The target is an EAL domain-containing protein from Bradyrhizobium.

Target sequence: MVDLTAETARLMKVTEAIVAELDRQGVAEAVADLGFDPLEVARVVIRAADVNLVPISRAADLMHLTDTPAETARLTKVAEAIVREMNRQGVADTLEDQDFAVMELARVVIRAADGEVVPFRRPYS

Starting binder: MILRMIRYAKRLESGRAYMEFWRRWRAFRRRLDERGKSDEEILRVMEEFLREVLRVAEAAARRRQ

The two are predicted to dock like this:
């Protein structure tokens, strides 16, 4: 059973994260001029992230200070989906020219897709 | 319905205006999130936000014709 409200809210949150990261890296206006659609990137990110879910182990997390191979594989799969979609939208060359860090985008959007809270305190977490 | 409205906004707006829509929404949404609003409430507000954006965009598009 799919909760369409939660699914839509998640899609919006990932889209927002994409825009914020493009702004942080200083490329948002350049890709906007090319007709870039961050919503479509958000769709492919969520698909890639959900296909490659990593089982959570609280005990293992406490004993590990680095990403596991499975977490690295998921990050790579999401980054690949982002690059493919950016190529499809015709913005990849422009982003390459601007030294865009696609892996930083992948990290940010995985946090958003997973419902990650911001580093600062949430009122009801 | 929200997704159809966003696609329509994409078609009506210049690329820069469409990017600015996401920036404005992000700023607004963060306030709602900080107040602990539910997903349902946030999406309802987003729908209202989109209706205003589209109303303005449609009026602007008509003036260009």
């Amino acid at each position: 059973m799919v909760d369409l409200t939660a699914e839509t809210a998640r899609l919006m949150k990932v889209t927002e994260a994409i825009v914020a990261e493009l702004d942080r890296q200083g490329v948002a206006e350049a890709v906007a001029d090319l007709g870039f659609d961050p919503l479509e990137v958000a769709r492919v990110v969520i698909r890639a992230a959900d296909v490659n879910l990593v089982p959570i182990s609280r005990a293992a997390d406490l004993m590990h200070l680095t990403d596991t191979p499975a977490e690295t594989a998921r990050l790579t799969k999401v980054a690949e989906a982002i690059v493919r979609e950016m190529n499809r939208q015709g913005v990849a060359d422009t982003l390459e020219d601007q030294d865009f860090a696609v892996m930083e985008l992948a990290r940010v959007v995985i946090r958003a897709a997973d419902g990650e809270v911001v580093p600062f305190r949430r009122p009801y977490s | 319905m929200i997704l159809r409205m966003i696609r329509y906004a994409k078609r009506l707006e210049s690329g820069r205006a469409y990017m600015e829509f996401w920036r404005r929404w992000r700023a607004f949404r963060r306030r709602l999130d900080e107040r602990g609003k539910s997903d349902e409430e946030i999406l309802r507000v987003m729908e209202e936000f989109l209706r205003e954006v589209l109303r303005v965009a449609e009026a602007a598009a008509r003036r260009r014709q």

Every structure and every effect on binding described here is predicted by computation, not measured.

## Tyrosine at position 10

The binder's Lys10 hydrogen-bonds to the backbone of target Gly35 and rests against target Asp37. What does K10Y do?

It is predicted to be tolerated, and the starting design remains the running best. Tyr10 finds no steady contact, and binder Ile6 leaves target Met12. Other binder residues may compensate: Arg11 bonds to the Gly35 backbone, Arg7 forms a salt bridge with Asp37, and Leu3 reaches Met12.

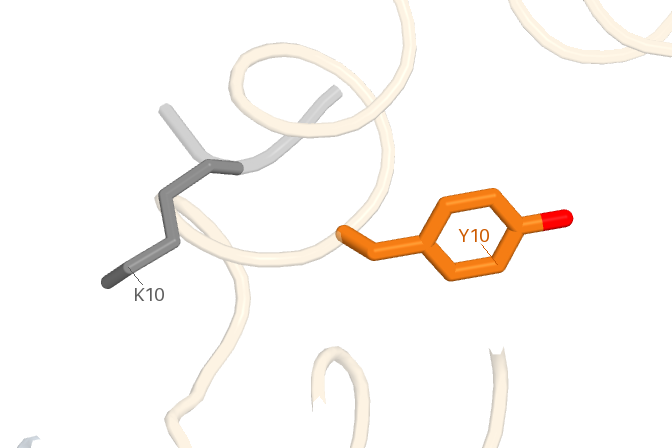
K10Y, with the old binder laid onto the new pose, the old side chain gray and the new one orange; target residues, blue in close-ups, are too distant to appear. Throughout, dashed lines are the polar contacts of just the one model drawn; the description keeps to bonds found in a majority of the models.

## Histidine at position 10

Can a smaller ring, introduced by K10H, stand in for the lysine beside target Gly35 and Asp37?

Predicted affinity holds level, so the running best keeps Lys10. His10 preserves both contacts, probably because histidine can also donate a hydrogen bond, and binder Ile6 gains a contact with target Leu39.

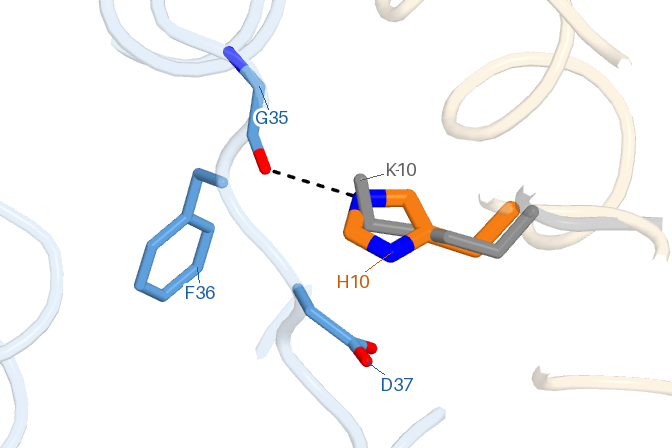
K10H beside target Gly35, Phe36 and Asp37.

## Tyrosine at position 39

Asp39, in the binder's third helix, lies against target Ala9. How does D39Y fare?

It ranks far worse and is discarded. The variant cannot be placed reliably on the target, so its contacts are unknown. The ring may be too bulky for this spot, or the lost negative charge may matter.

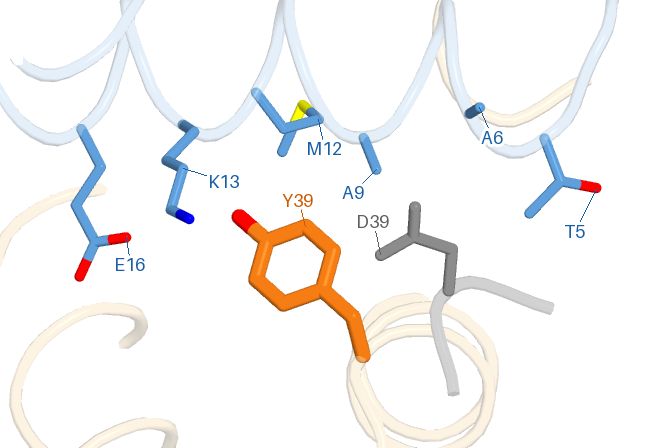
D39Y with nearby target residues, including Ala9, Met12 and Lys13.

## Glutamine at position 29

Arg29, in the binder's second helix, forms a salt bridge with target Glu16 but also touches the positively charged target Lys13. What happens when R29Q removes its charge?

The modelled interaction is about as strong as before, and the mutation is not kept. Gln29 still touches Glu16, and binder Ile6 picks up target Leu39. Losing an attraction and a repulsion together may roughly cancel out.

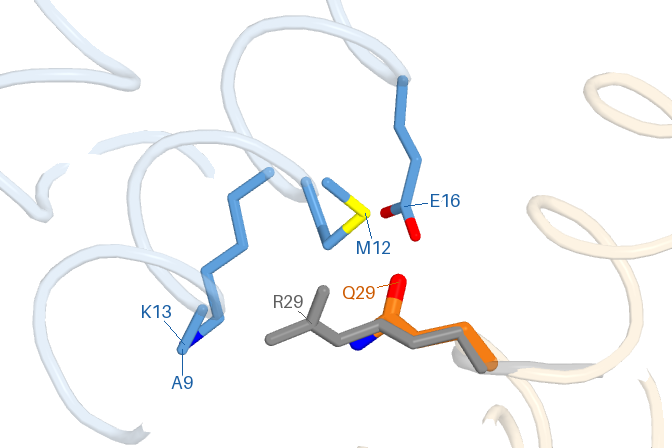
R29Q with target Ala9, Met12, Lys13 and Glu16.

## Positions 3, 7 and 23

Binder Leu3 sits against target Leu11 and Leu39, binder Arg7 lies near the like charge of target Arg43, and binder Arg23 forms salt bridges with target Asp23 and Glu29. What comes of combining L3R, R7E and R23A?

The set is predicted to be severely damaging and is dropped, with no dependable binding arrangement emerging. Putting a charge among leucines and removing salt bridges could both hurt, but no single mutation can be blamed.

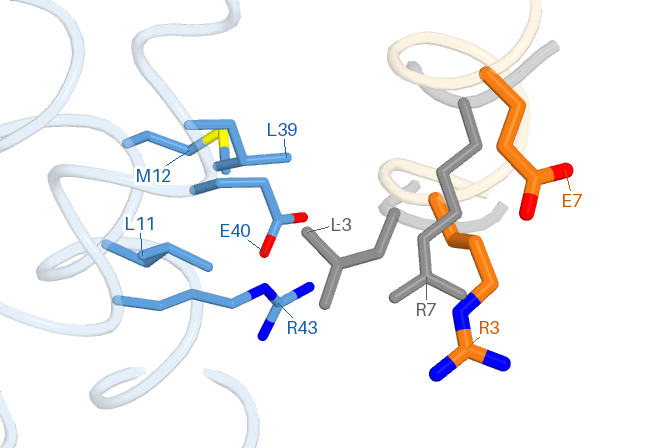
L3R and R7E, with the variant laid onto the earlier design's pose, near target Leu11, Leu39 and Arg43.

## Valine at position 43

Leu43, in the binder's third helix, meets target Thr5, Thr8 and Ala9. What is the effect of L43V?

Predicted affinity falls sharply, and leucine stays. The variant's position on the target becomes uncertain. Valine is shorter and less suited to helices, so it may fail to reach the target or may unsettle the binder's fold.

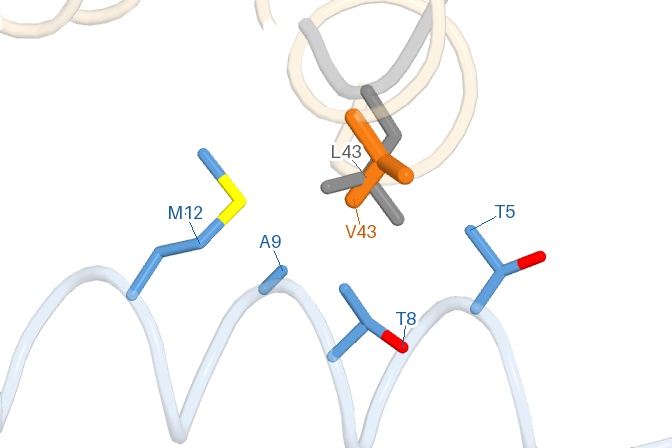
L43V with target Thr5, Thr8, Ala9 and Met12.

## Positions 18, 22 and 29

Binder Tyr18 hydrogen-bonds to target Asp37, binder Trp22 lies among target Met12, Thr15, Glu16, Val19 and Pro38, and binder Arg29 touches target Lys13 and Glu16. How does a variant with Y18L, W22L and R29N compare?

It ranks far below the running best and is set aside. There is no trustworthy model of its contacts. Losing both aromatic side chains is a plausible cause, though this variant cannot separate the three mutations.

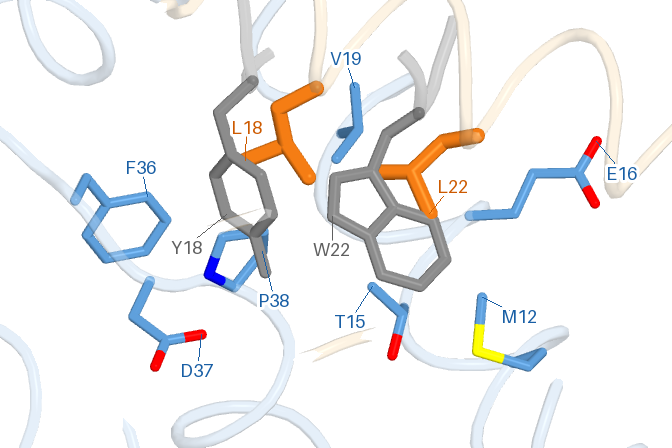
W22L and Y18L with target residues including Met12, Val19, Asp37 and Pro38.

## Methionine at position 13

Glu13 sits in a binder loop and has no steady contact with the target. Does E13M make a difference?

It is predicted to be advantageous, and this variant becomes the running best. Met13 makes no steady contact either, while target Met12 gains binder Trp25 as a partner and loses binder Met46. These shifts do not clearly explain the gain.

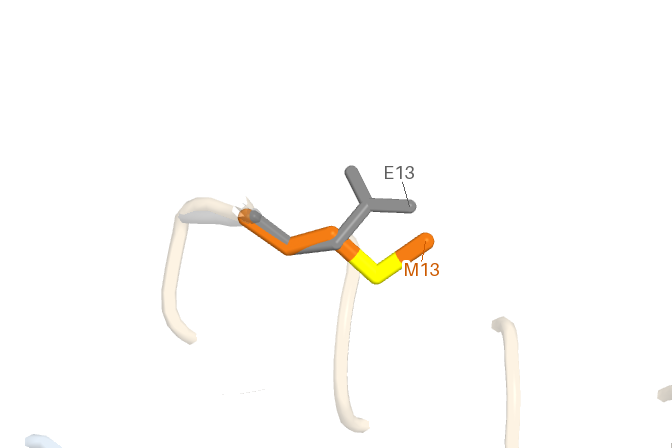
E13M, with no target residue near enough to draw.

## Isoleucine at position 25

Trp25, in the binder's second helix, now touches target Met12 and Glu16 and hydrogen-bonds to the latter. What follows from W25I?

The modelled interaction gets much stronger, and the mutation is carried forward. Ile25 touches only Glu16, without a hydrogen bond, but binder Ile2, Leu3 and Trp22 gain contacts with target Met12, Thr8 and Glu16, respectively. A smaller side chain may let the surrounding helices settle more closely onto the target.

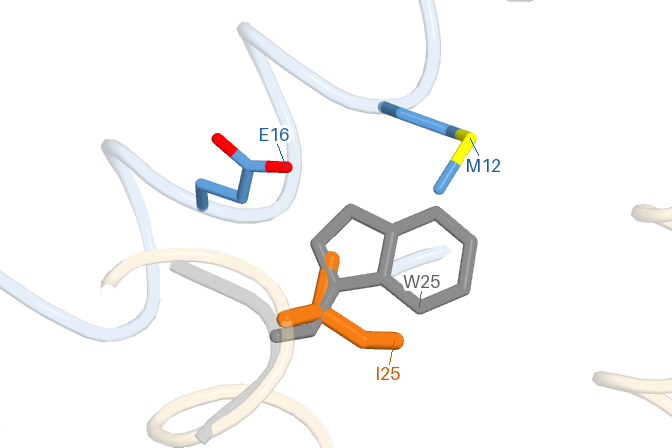
W25I beside target Met12 and Glu16.

## Positions 10, 21 and 46

In the running best, Lys10 contacts target Gly35 and Asp37, Phe21 has no steady target partner, and Met46 again touches target Met12. What do K10Y, F21M and M46Q do together?

Predicted affinity rises, and all three join the running best. Tyr10 retains the lysine's contacts, Met21 stays off the target, Gln46 hydrogen-bonds to target Glu16, and binder Ile25 reaches Met12. The new hydrogen bond may help, but its contribution is not isolated. K10Y alone is neutral in the starting design, which suggests the gain depends on the other mutations or the changed surroundings.

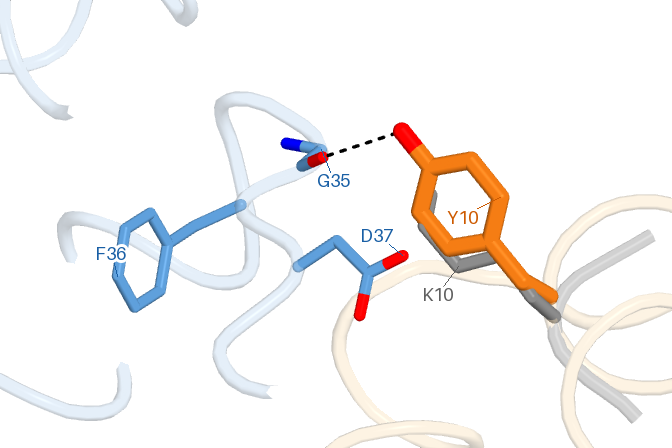
K10Y with target Gly35, Phe36 and Asp37.

## Glutamate at position 11

Arg11, in the binder's first helix, has no lasting target contact. What does reversing its charge with R11E do?

The variant ranks about the same and is not adopted. Glu11 also lacks a partner. Binder Arg7 is no longer close to target Arg43, but easing that repulsion brings no evident benefit.

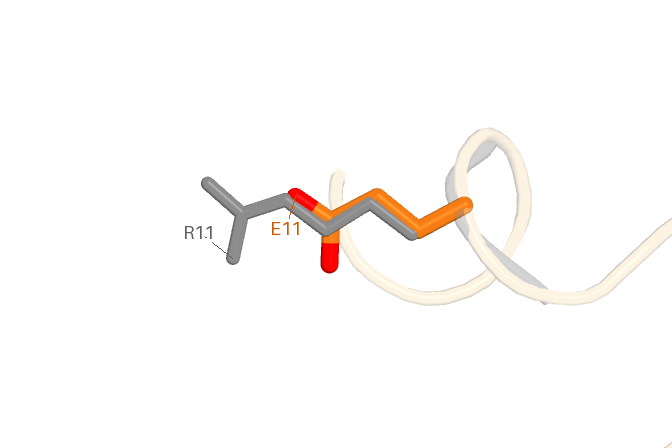
R11E, with no target residue close enough to show.

## Asparagine at position 18

Binder Tyr18 both rests against target Asp37 and hydrogen-bonds to it. Can another polar side chain, through Y18N, do the same job?

The modelled interaction gets weaker, so tyrosine stays. Asn18 makes no steady contact, probably because it is too short, and binder Tyr10 loses its bond to target Gly35. New salt bridges from binder Arg7 to target Asp37 and Glu40, and a contact between binder Met19 and target Ala28, apparently do not make up the loss.

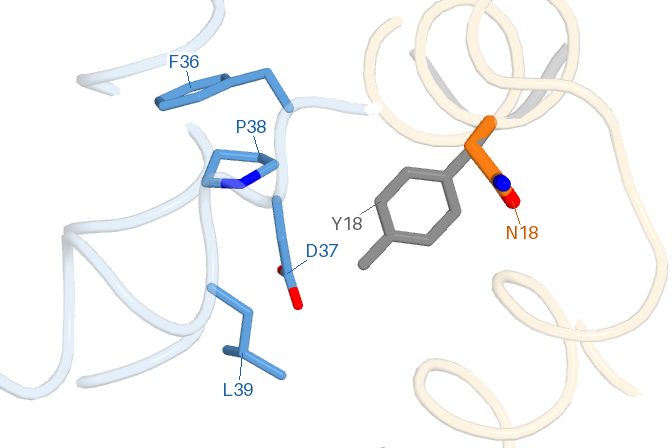
Y18N with target Phe36, Asp37, Pro38 and Leu39.

## Lysine at position 30

Arg30, in the binder's second helix, does not steadily engage the target. Does R30K matter?

Predicted affinity is essentially unchanged, as is the running best. Lys30 keeps the positive charge and likewise has no partner, which probably explains the result.

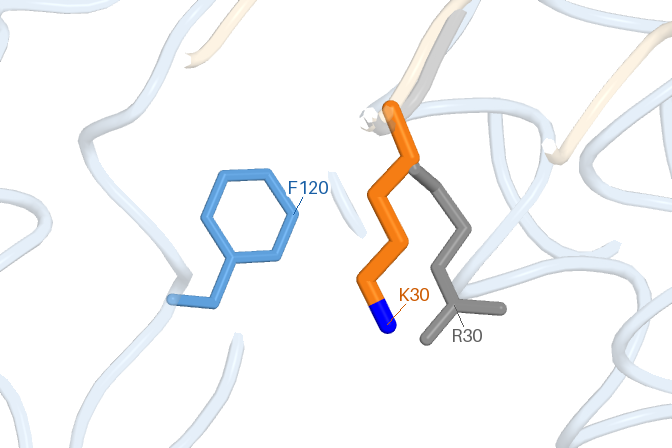
R30K with target Phe120.

## Tryptophan at position 19

Binder Met19 lies against target Val19 and Ala32. What happens when M19W puts a large ring there?

The mutation is predicted to be tolerated but is not retained. Trp19 keeps those contacts, adds target Leu22, Ala28, Val31, Phe36 and Pro38, and hydrogen-bonds to target Asp23. Meanwhile, packing is lost between binder Arg16 and target Asp33, and between binder Trp22 and target Leu39. Accommodating the ring may cost as much as it contributes.

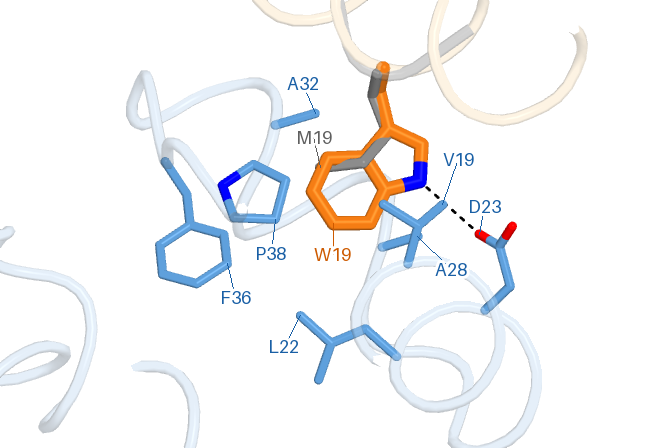
M19W among target residues including Val19, Asp23, Ala32 and Phe36.

## Positions 17, 33 and 35

Ala17, Asp33 and Arg35, in the second helix of the running best, all lack steady target contacts. How do A17E, D33A and R35Q fare together?

The variant ranks level with the running best, which stays in place. None of the new side chains engages the target, so these charge changes probably have little bearing on the interface.

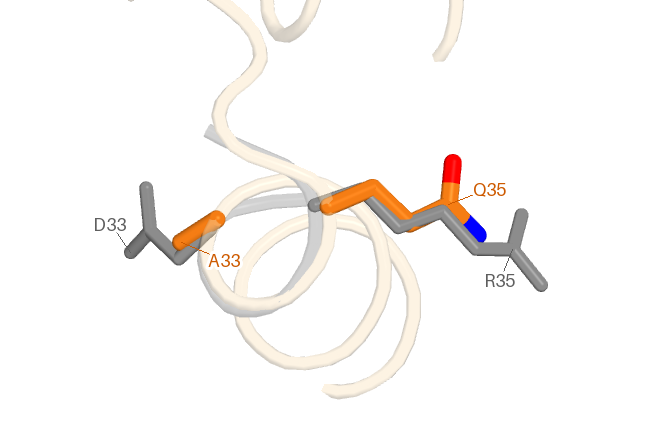
D33A and R35Q, with no target residue within drawing range.

## Positions 17, 33 and 48

Glu48, in the binder's third helix, is similarly free of target contacts. What if A17E and D33A come with E48R instead?

Predicted affinity hardly moves, and the set is not kept. All three positions remain without a steady target partner, the likely reason for the small effect.

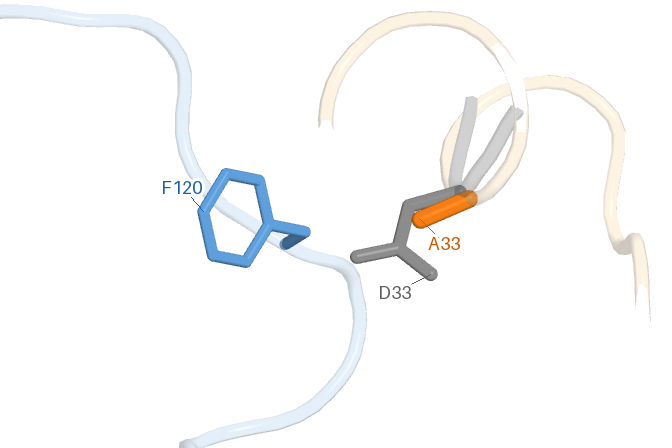
D33A with target Phe120.

## Glutamine at position 22

Binder Trp22 now touches target Met12, Thr15, Glu16, Val19, Pro38 and Leu39. What does W22Q do?

It is predicted to be damaging, and tryptophan remains. Gln22 reaches only Val19, and binder Ile25 loses Met12. A smaller, polar side chain presumably cannot cover this largely nonpolar patch as the ring does.

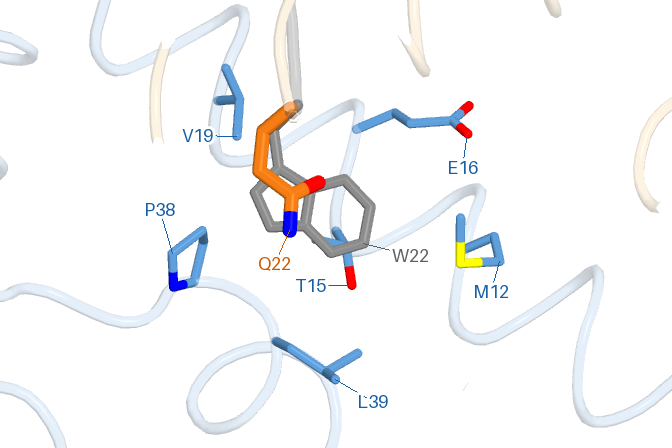
W22Q with target Met12, Thr15, Glu16, Val19, Pro38 and Leu39.

## Positions 17, 28 and 35

Like Ala17 and Arg35, Phe28 sits in the binder's second helix without a steady target contact. What results from A17E, F28I and R35Q?

The combination is predicted to be tolerated, leaving the running best as it is. The new residues stay clear of the target. Binder Leu43 loses its contact with target Ala9, apparently at little cost.

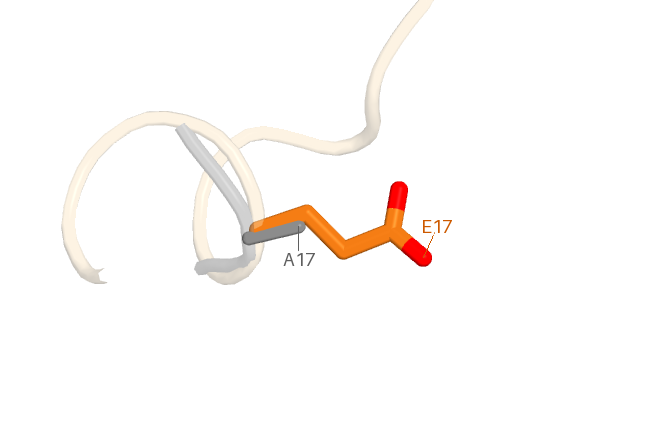
A17E, with no target residue near enough to appear.

## What does this target want from a binder?

The best design overall carries K10Y, E13M, F21M, W25I and M46Q. It ranks far better than the start, and its interface is predicted with confidence.

Final binder: MILRMIRYAYRLMSGRAYMEMWRRIRAFRRRLDERGKSDEEILRVQEEFLREVLRVAEAAARRRQ

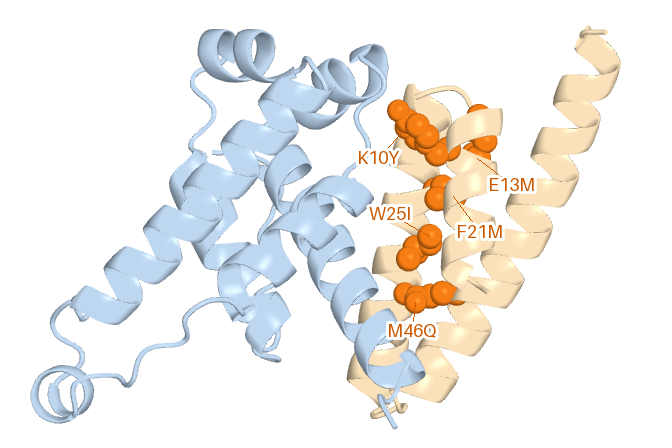
The whole final complex, with the target pale blue, the binder pale orange and the side chains that differ from the start as orange spheres.

The predictions favor two aromatic anchors on the binder's second helix: Trp22 over the patch around target Met12, Val19 and Pro38, and Tyr18 reaching target Asp37. Smaller polar replacements rank worse at both. Size is not rewarded everywhere, however. Binder position 25 does much better with isoleucine than tryptophan, and tryptophan at 19 adds contacts without raising predicted affinity.

On the binder's third helix, the models favor Asp39 near target Ala9 and Lys13, and Leu43 against target Thr8 and Ala9. Gln46, bonded to target Glu16, is supported only as part of a set with Tyr10 and Met21. Binder position 10 accepts lysine, histidine or tyrosine, and methionine is favored over glutamate at loop position 13 for reasons the contacts leave open.

The predictions argue against tyrosine at binder position 39, valine at 43, and the combination of L3R, R7E and R23A. The cautious choice is therefore to keep binder Leu3 nonpolar beside target Leu11, and binder Arg23 paired with target Asp23 and Glu29. The charge changes tried at helix positions without target contacts offer little predicted gain.